Q: The target is a chordate importin-11-like protein, possibly a single domain of it: MDFATASSVVLETLTKATSQDQTILKPAEQQLKQWETQPGFYSILVTIFSNHAISLNVRWLAVLYFKNGVDRYWRRTAPNMMIKESPGLIRRRAVTISEI

The starting design is a 65-residue minibinder: QSFADPFDLGAILREMVENGLASSEEEAIEKLRNPLETFDGMSEEEREELLEKFDEILEDYLRRR

Predicted structure:
Amino acid sequence: MDFATASSVVLETLTKATSQDQTILKPAEQQLKQWETQPGFYSILVTIFSNHAISLNVRWLAVLYFKNGVDRYWRRTAPNMMIKESPGLIRRRAVTISEI
Amino acid sequence: QSFADPFDLGAILREMVENGLASSEEEAIEKLRNPLETFDGMSEEEREELLEKFDEILEDYLRRR
Repeated sequence: MDFATASSVVLETLTKATSQDQTILKPAEQQLKQWETQPGFYSILVTIFSNHAISLNVRWLAVLYFKNGVDRYWRRTAPNMMIKESPGLIRRRAVTISEI
Repeated sequence: QSFADPFDLGAILREMVENGLASSEEEAIEKLRNPLETFDGMSEEEREELLEKFDEILEDYLRRR
């Protein structure tokens, strides 16, 4: 899968993760969680939150997943950060639904 | 040395250049940091926390490269 195709898949999944429909939202969140440990995921997130043509809600969520990756995986190593809350829905409260 | 770390800033910057998002590492750094700094959908506290962490990561990367 090339970078452009992978980026489109991630963008679609992030868009679904902004959905109010739990049957769409939950599978998208599970997929994003699986990608958190995959090389290349974070480069794709950067392309998304840097692209002003993409809606603010989706870009914000891309930033949140980027931040989660920093918090969990930067050089720190072992994910003995059990004190961290679940990434996902709780952090979404800050996502603004408006904007484009 | 970072072995198989899922989050690797050097790899992210290289991939940005390889995929045409940026023409150089310096440009890649700017294109990564600028959206994080100006992102209006984030609370001031959340943005400050993220930028502090990002600058820490960047400083560490630049020191090591």

Where do they meet?

A: The binder's three helices and their loops cover a mostly helical target surface, including Tyr42, Val46, Phe49, Trp60, Val63, Phe66, Val70 and Trp74. Every structure and binding effect here is computed, not measured. Each design is compared with the reference, the best so far, initially the starting sequence.

Q: Binder Phe7, in a loop, lies against target Tyr42, Phe66, Gly69, Val70, Tyr73 and Trp74. What does F7Y do?

A: It is predicted to weaken binding greatly, and no reliable complex emerges. The added hydroxyl may be hard to bury in this largely nonpolar pocket.

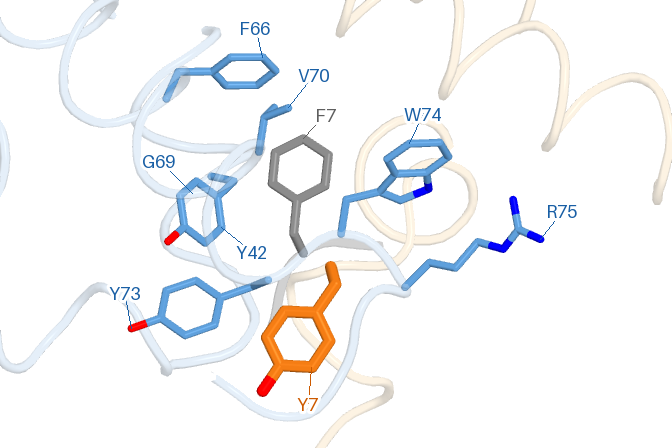
F7Y near target Tyr42, Phe66 and Tyr73, with the old side chain gray, the new one orange and target residues blue. In every panel, a dashed line is a polar contact in that particular model; a bond that most other predictions lack is treated as absent in the text.

Q: What about E15R/L21M/E46Y/I57L? Binder Glu15 hydrogen-bonds to target Ser43, Leu21 touches Thr47, Glu46 grazes Lys67, and Ile57 meets Val70 and Trp74.

A: Predicted binding is sharply reduced. Without a dependable pose, no single replacement can be blamed.

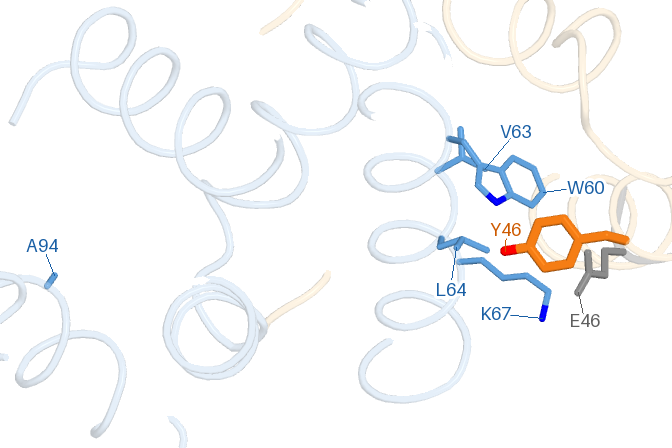
E46Y with target Trp60, Val63 and Lys67.

Q: Met16, in the binder's first helix, rests on target Val46. How does M16W fare?

A: It is computed to be very unfavorable, and the binder's placement becomes uncertain. A rigid indole may not fit where flexible methionine does.

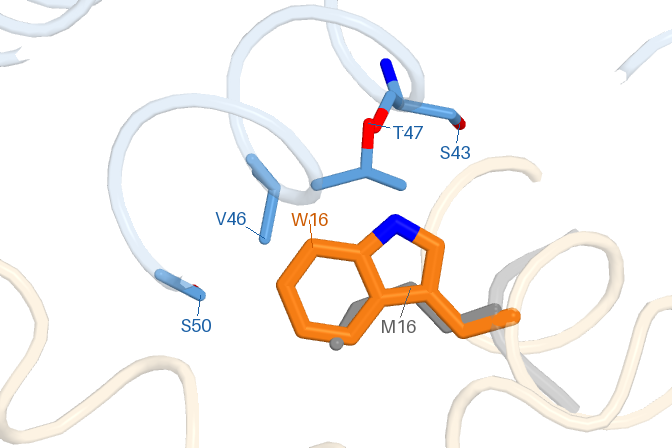
M16W with target Ser43, Val46, Thr47 and Ser50.

Q: And P6G/L36F/M42L/D60E? Binder Pro6 touches target Thr37 and Tyr73, Leu36 meets Phe49 and Val63, Met42 meets Trp60, and Asp60 contacts Trp74 and pairs with Arg75.

A: The set is predicted to diminish binding severely. No convincing pose remains to reveal the cause.

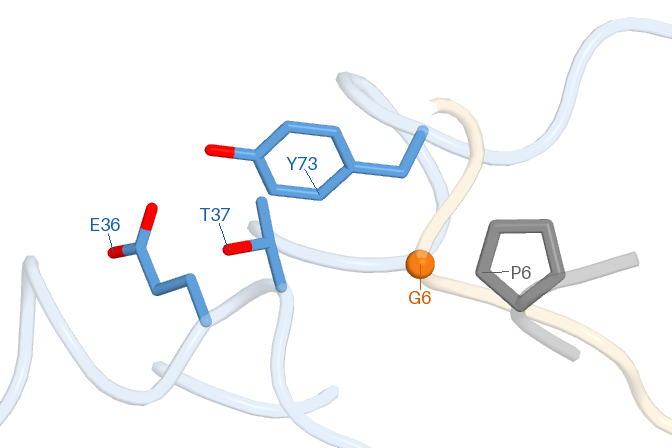
P6G with target Glu36, Thr37 and Tyr73.

Q: Arg65, the binder's last residue, makes no lasting target contact. What happens with R65Q?

A: Predicted binding is improved, and this design becomes the reference. Gln65 has no regular partner either, so contacts do not explain the gain.

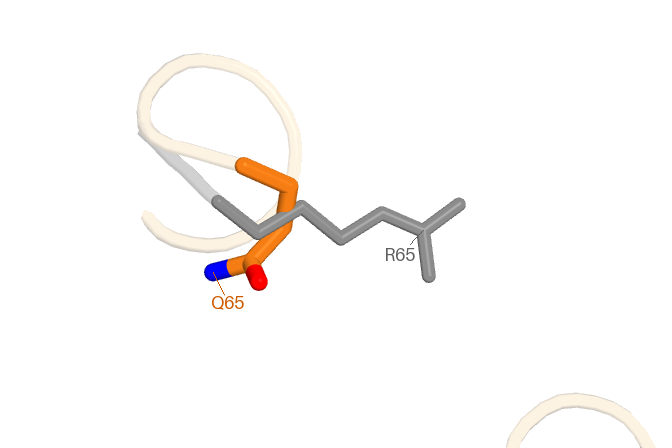
R65Q, with no target residue near enough to draw.

Q: What does P6G do alone, replacing the binder proline beside target Thr37 and Tyr73?

A: It is predicted to weaken binding. Gly6 only brushes Tyr73, and the binder shifts, its third helix losing contacts with target Val70, Trp74 and Arg76. Proline probably supplies both packing surface and loop stiffness.

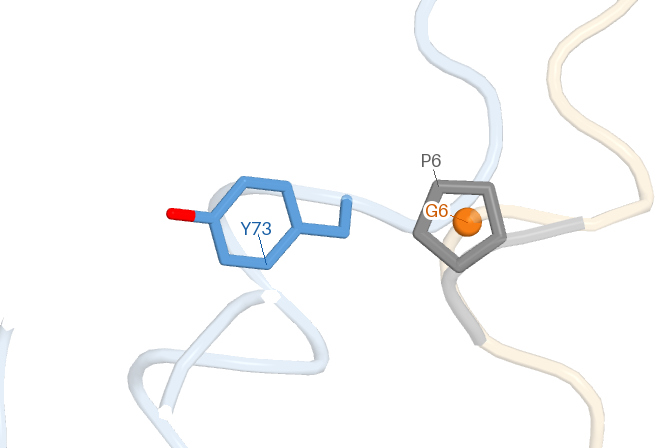
P6G with target Tyr73.

Q: Glu56, in the binder's third helix, touches target Trp74 and forms a salt bridge with Arg76. What about E56R?

A: Predicted binding is greatly reduced, with no trustworthy pose. A positive charge near target Arg75 and Arg76 plausibly turns attraction into repulsion.

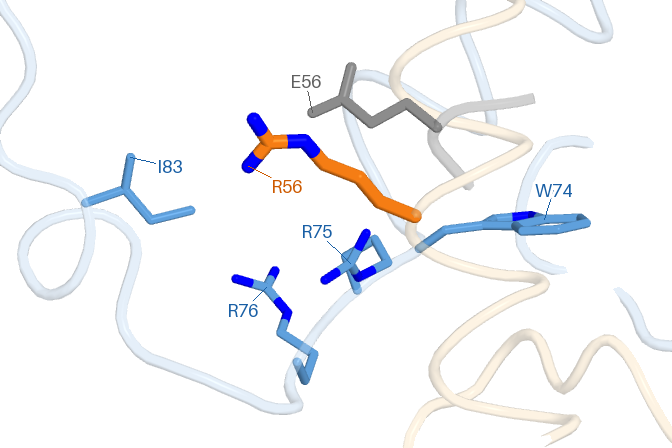
E56R with target Trp74, Arg75 and Arg76.

Q: How does M16W/K31I/F39Y/D60I fare? Binder Met16 touches target Val46, Lys31 has no steady partner here, Phe39 contacts Leu56, Arg59, Trp60 and Val63, and Asp60 touches Trp74 and hydrogen-bonds to Thr77.

A: The combination is computed to be strongly unfavorable, and the complex is poorly defined. M16W could suffice to explain this, so the others cannot be judged.

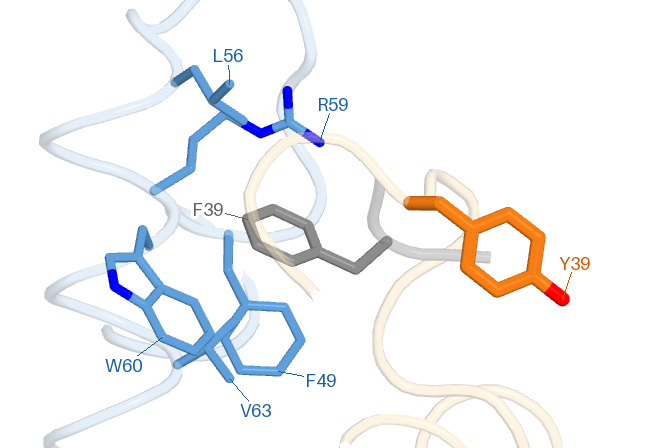
F39Y with target Leu56, Arg59, Trp60 and Val63.

Q: And M16W alone, again replacing the contact with target Val46, now that the binder carries Gln65?

A: It is still predicted to diminish binding greatly. Binder Trp16 contacts target Val46, Thr47 and Ser50 and hydrogen-bonds to the Ser43 backbone. But the binder moves, losing contacts with target Phe66, Gly69 and Arg76. The bulky ring apparently gains local contacts at the expense of the overall fit.

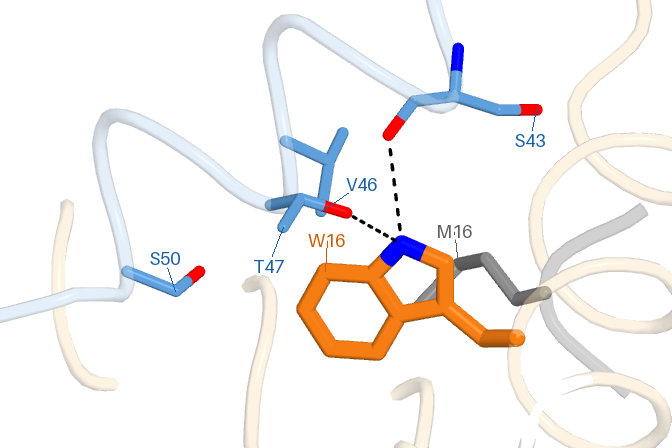
M16W beside target Ser43, Val46, Thr47 and Ser50.

Q: Asp5, in the binder's opening loop, has no consistent target contact. What does D5P do?

A: It is predicted to strengthen binding and joins R65Q in the reference. Pro5 only skims target Tyr73 and Arg75, so the benefit may come from stiffening the loop that presents binder Phe7.

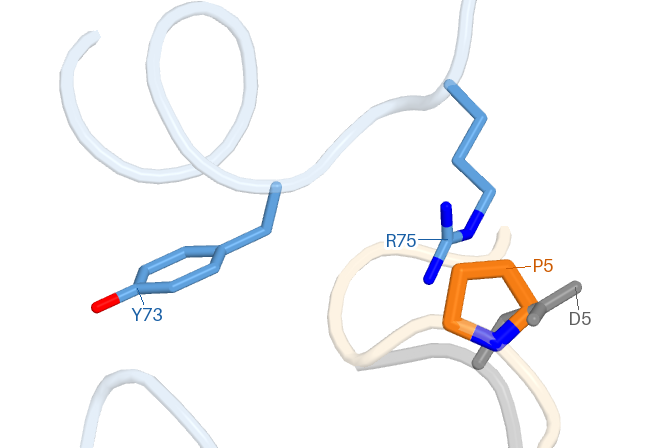
D5P with target Tyr73 and Arg75.

Q: Binder Asp60 now rests against target Trp74. What about D60E alone?

A: This is computed to be highly unfavorable. Glu60 scarcely reaches Trp74, and the pose changes. Since the charge is the same, side-chain length probably matters here.

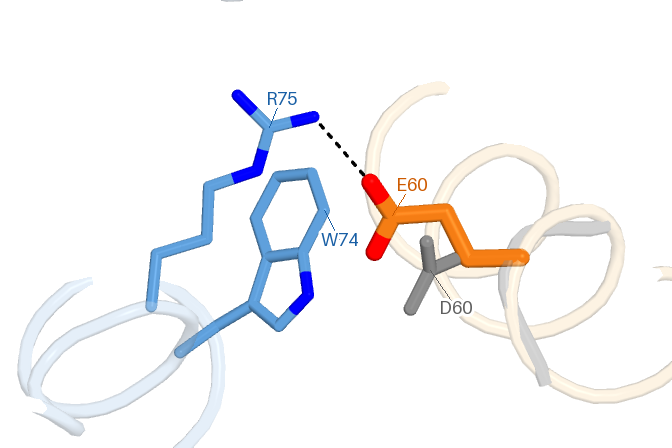
D60E with target Trp74 and Arg75.

Q: In this reference, binder Glu56 only grazes target Trp74. How does E56N fare?

A: Predicted binding is much reduced. Asn56 has no stable contact, and as the binder shifts, its Phe7 leaves target Phe66, Gly69 and Val70 for Thr37. Together with E56R, this suggests that glutamate's charge, and perhaps its reach, helps position the binder.

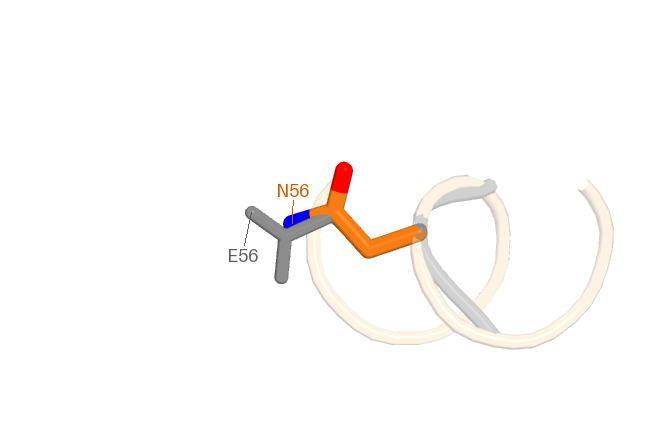
E56N, with no target residue close enough to show.

Q: What happens with E59K/D60R/L62M/Q65R? Of these binder residues, only Asp60 regularly touches the target, at Trp74.

A: The set is predicted to weaken binding drastically, and no pose is reliable. Added positive charge may suit the target's arginine-bearing edge poorly, though the set also undoes R65Q and the effects cannot be separated.

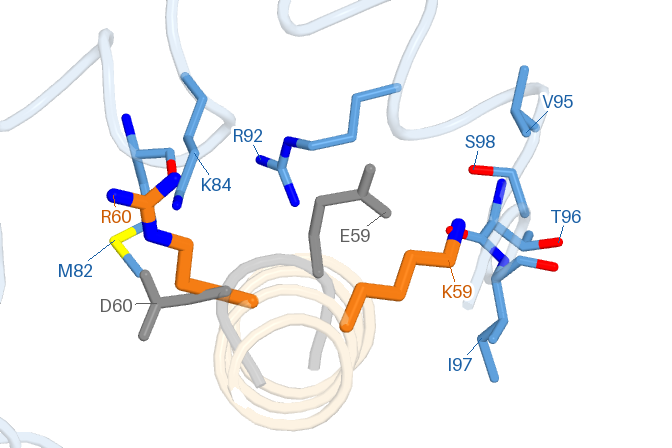
D60R and E59K near target Met82, Lys84 and Arg92.

Q: And A4S/K31F/P35A/M42F? Binder Ala4 has no steady partner, Lys31 brushes target Ser50, Pro35 touches Phe49 and Ser50, and Met42 meets Trp60 and Val63.

A: These are predicted to boost binding, and all four enter the reference. Binder Phe31 settles on target Ser50, Ala35 keeps Phe49, Phe42 keeps Trp60 and Val63, and Ser4 stays free. Binder Leu36 trades target Val63 for Phe66, while Leu32 loses Phe49. Broader aromatic packing may help, but no replacement can be credited individually.

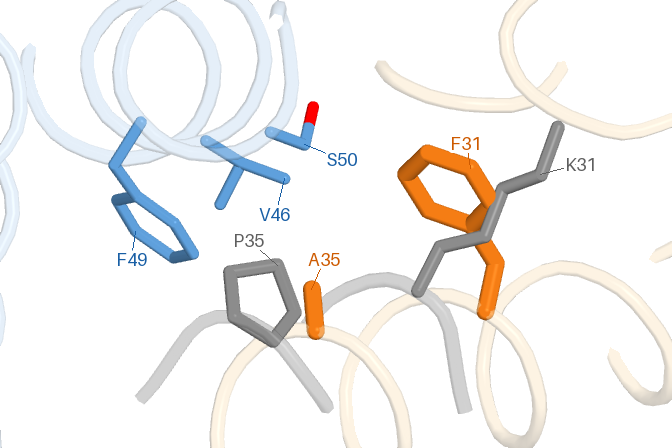
P35A and K31F with target Val46, Phe49 and Ser50.

Q: What about E15Q/E45D/F54E/E56D? Binder Glu15 hydrogen-bonds to target Ser43, Glu45 has no regular contact, Phe54 grazes Val70, and Glu56 now hydrogen-bonds to Trp74.

A: Predicted binding is steeply reduced. Binder Gln15 bonds to the target's Gly40 backbone instead, Asp56 swaps Trp74 for a salt bridge with Arg76, and Asp45 and Glu54 have no steady partners. Losing the original hydrogen bonds may matter, as may putting a charge at position 54, possibly in the binder's core.

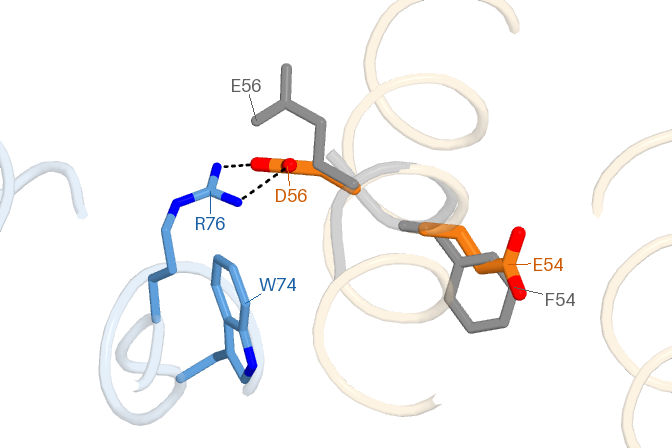
E56D and F54E with target Trp74 and Arg76.

Q: How does I12L/E15K/L21A/L36I fare? Binder Ile12 touches target Tyr42 and Ser43, Glu15 bonds to Ser43, Leu21 covers Val46 and Thr47, and Leu36 meets Phe49 and Phe66.

A: It is computed to be very unfavorable. Binder Leu12 adds target Trp74, but Lys15 moves to Gly40, Ala21 hardly reaches Thr47, and Ile36 keeps only Phe66. In the shifted pose, binder Phe7 loses target Phe66 and Gly69. Smaller or differently branched side chains may jointly spoil the fit.

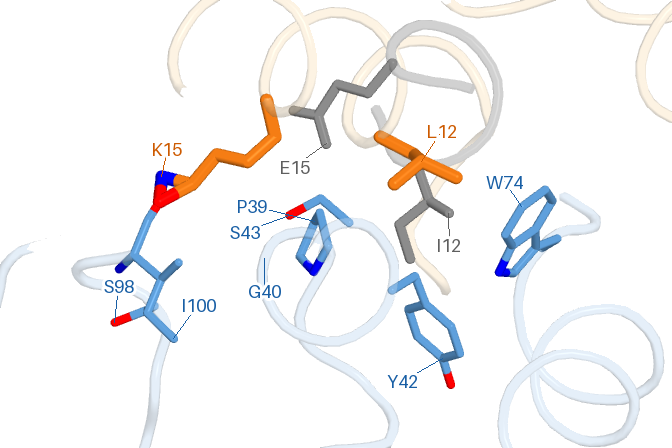
I12L and E15K with target Gly40, Tyr42, Ser43 and Trp74.

Q: What does F7L/E48W/L50W/K53V do? Binder Phe7 fills the pocket by target Phe66, Glu48 has no lasting contact, Leu50 touches Lys67 and Val70, and Lys53 touches Trp74 and pairs with Asp71.

A: It is predicted to diminish binding greatly. The binder shifts, and its Leu7 touches only target Thr37, Tyr42 and Tyr73. Binder Trp50 keeps just Lys67, Val53 merely brushes Arg75, and Trp48 finds no partner. The underfilled pocket and lost salt bridge are both plausible causes.

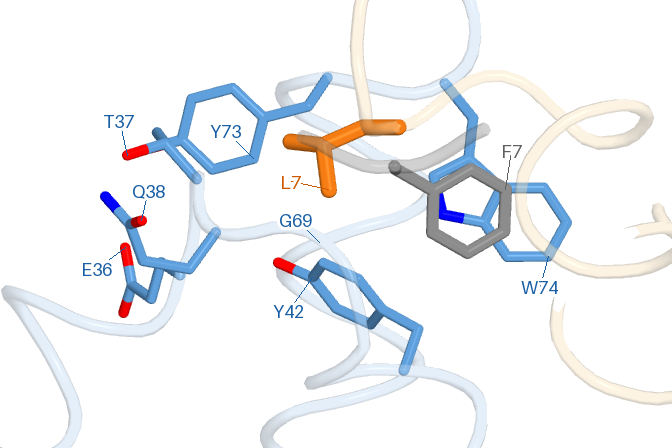
F7L with target Thr37, Tyr42, Gly69 and Tyr73.

Q: And L21H/L32F/F39Q/E52Q? Binder Leu21 touches target Val46 and Thr47, Leu32 meets Val46 and Phe66, Phe39 contacts Leu56, Arg59, Trp60 and Val63, and Glu52 has no steady partner.

A: Predicted binding is far lower. In an altered pose, binder Gln39 hydrogen-bonds to the target's Phe49 backbone and keeps Val63, but leaves Leu56, Arg59 and Trp60. Binder His21 retains only Thr47, Phe32 keeps both partners, and Gln52 stays free. One hydrogen bond probably cannot repay the lost aromatic packing, though the other replacements may contribute.

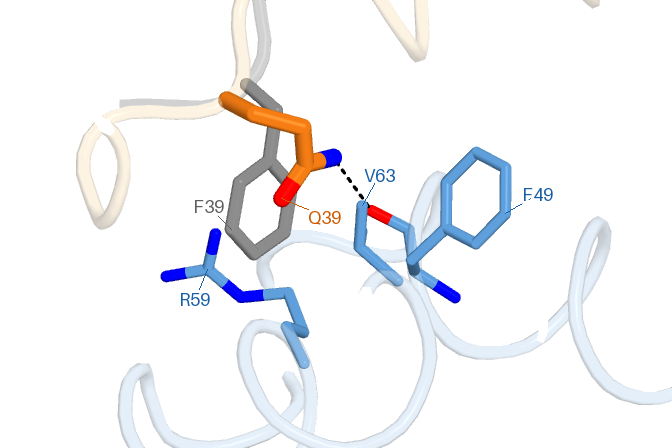
F39Q with target Phe49, Arg59 and Val63.

Q: Asn19, in the binder's first helix, touches target Phe3. What about N19M?

A: Predicted binding is essentially unchanged, so the reference stands. Met19 keeps Phe3 and adds target Ser43 and Thr47. These contacts may be too peripheral to matter.

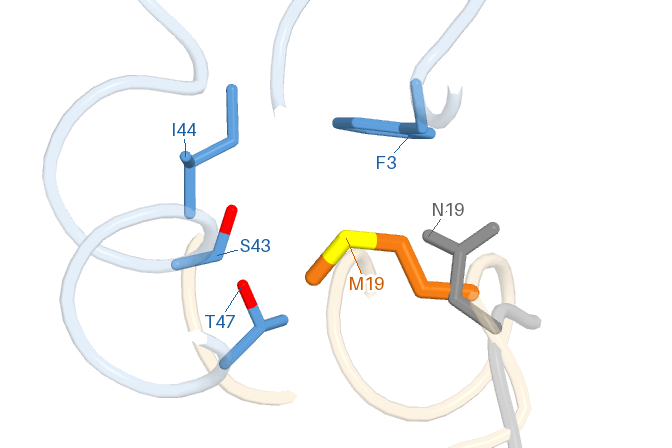
N19M with target Phe3, Ser43 and Thr47.

Q: Which design is best overall?

A: The one carrying A4S/D5P/K31F/P35A/M42F/R65Q. Its predicted binding is much improved over the start, and its interface is modelled with confidence. Its sequence is: QSFSPPFDLGAILREMVENGLASSEEEAIEFLRNALETFDGFSEEEREELLEKFDEILEDYLRRQ

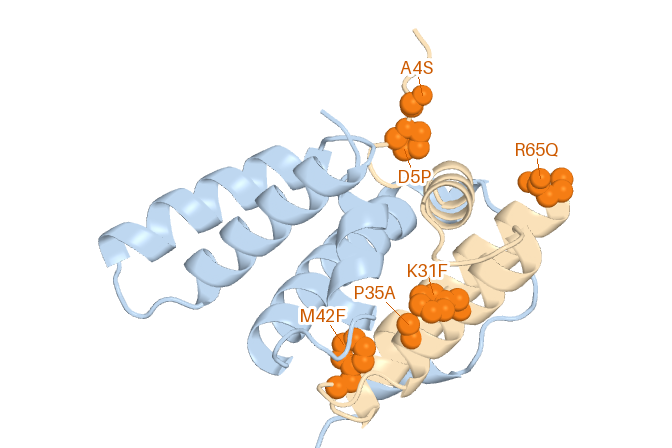
The final complex, with the target pale blue, the binder pale orange and side chains that differ from the start as orange spheres.

Q: What does this target want from a binder?

A: The predictions favor a closely fitted nonpolar face. Binder Phe7 fills the pocket around target Tyr42, Phe66 and Val70, preceded by prolines at 5 and 6 that probably steady its loop. Binder Ile12, Met16, Leu21, Leu32 and Leu36 cover target Tyr42, Val46, Phe49 and Phe66, while Leu50 and Ile57 meet Val70. Binder Phe39 and Phe42 cover target Trp60 and Val63, though Phe42, like Phe31 and Ala35, is supported only as part of a group.

At the edges, the predictions favor binder Glu56 and Asp60 near target Trp74 and its neighboring arginines. The best design also keeps binder Glu15 bonded to target Ser43 and Lys53 paired with target Asp71, and ends in glutamine. The predictions disfavor tyrosine at binder position 7, glycine at 6, tryptophan at 16, arginine or asparagine at 56, and glutamate at 60. They also caution against gaining local contacts by displacing the rest of the interface.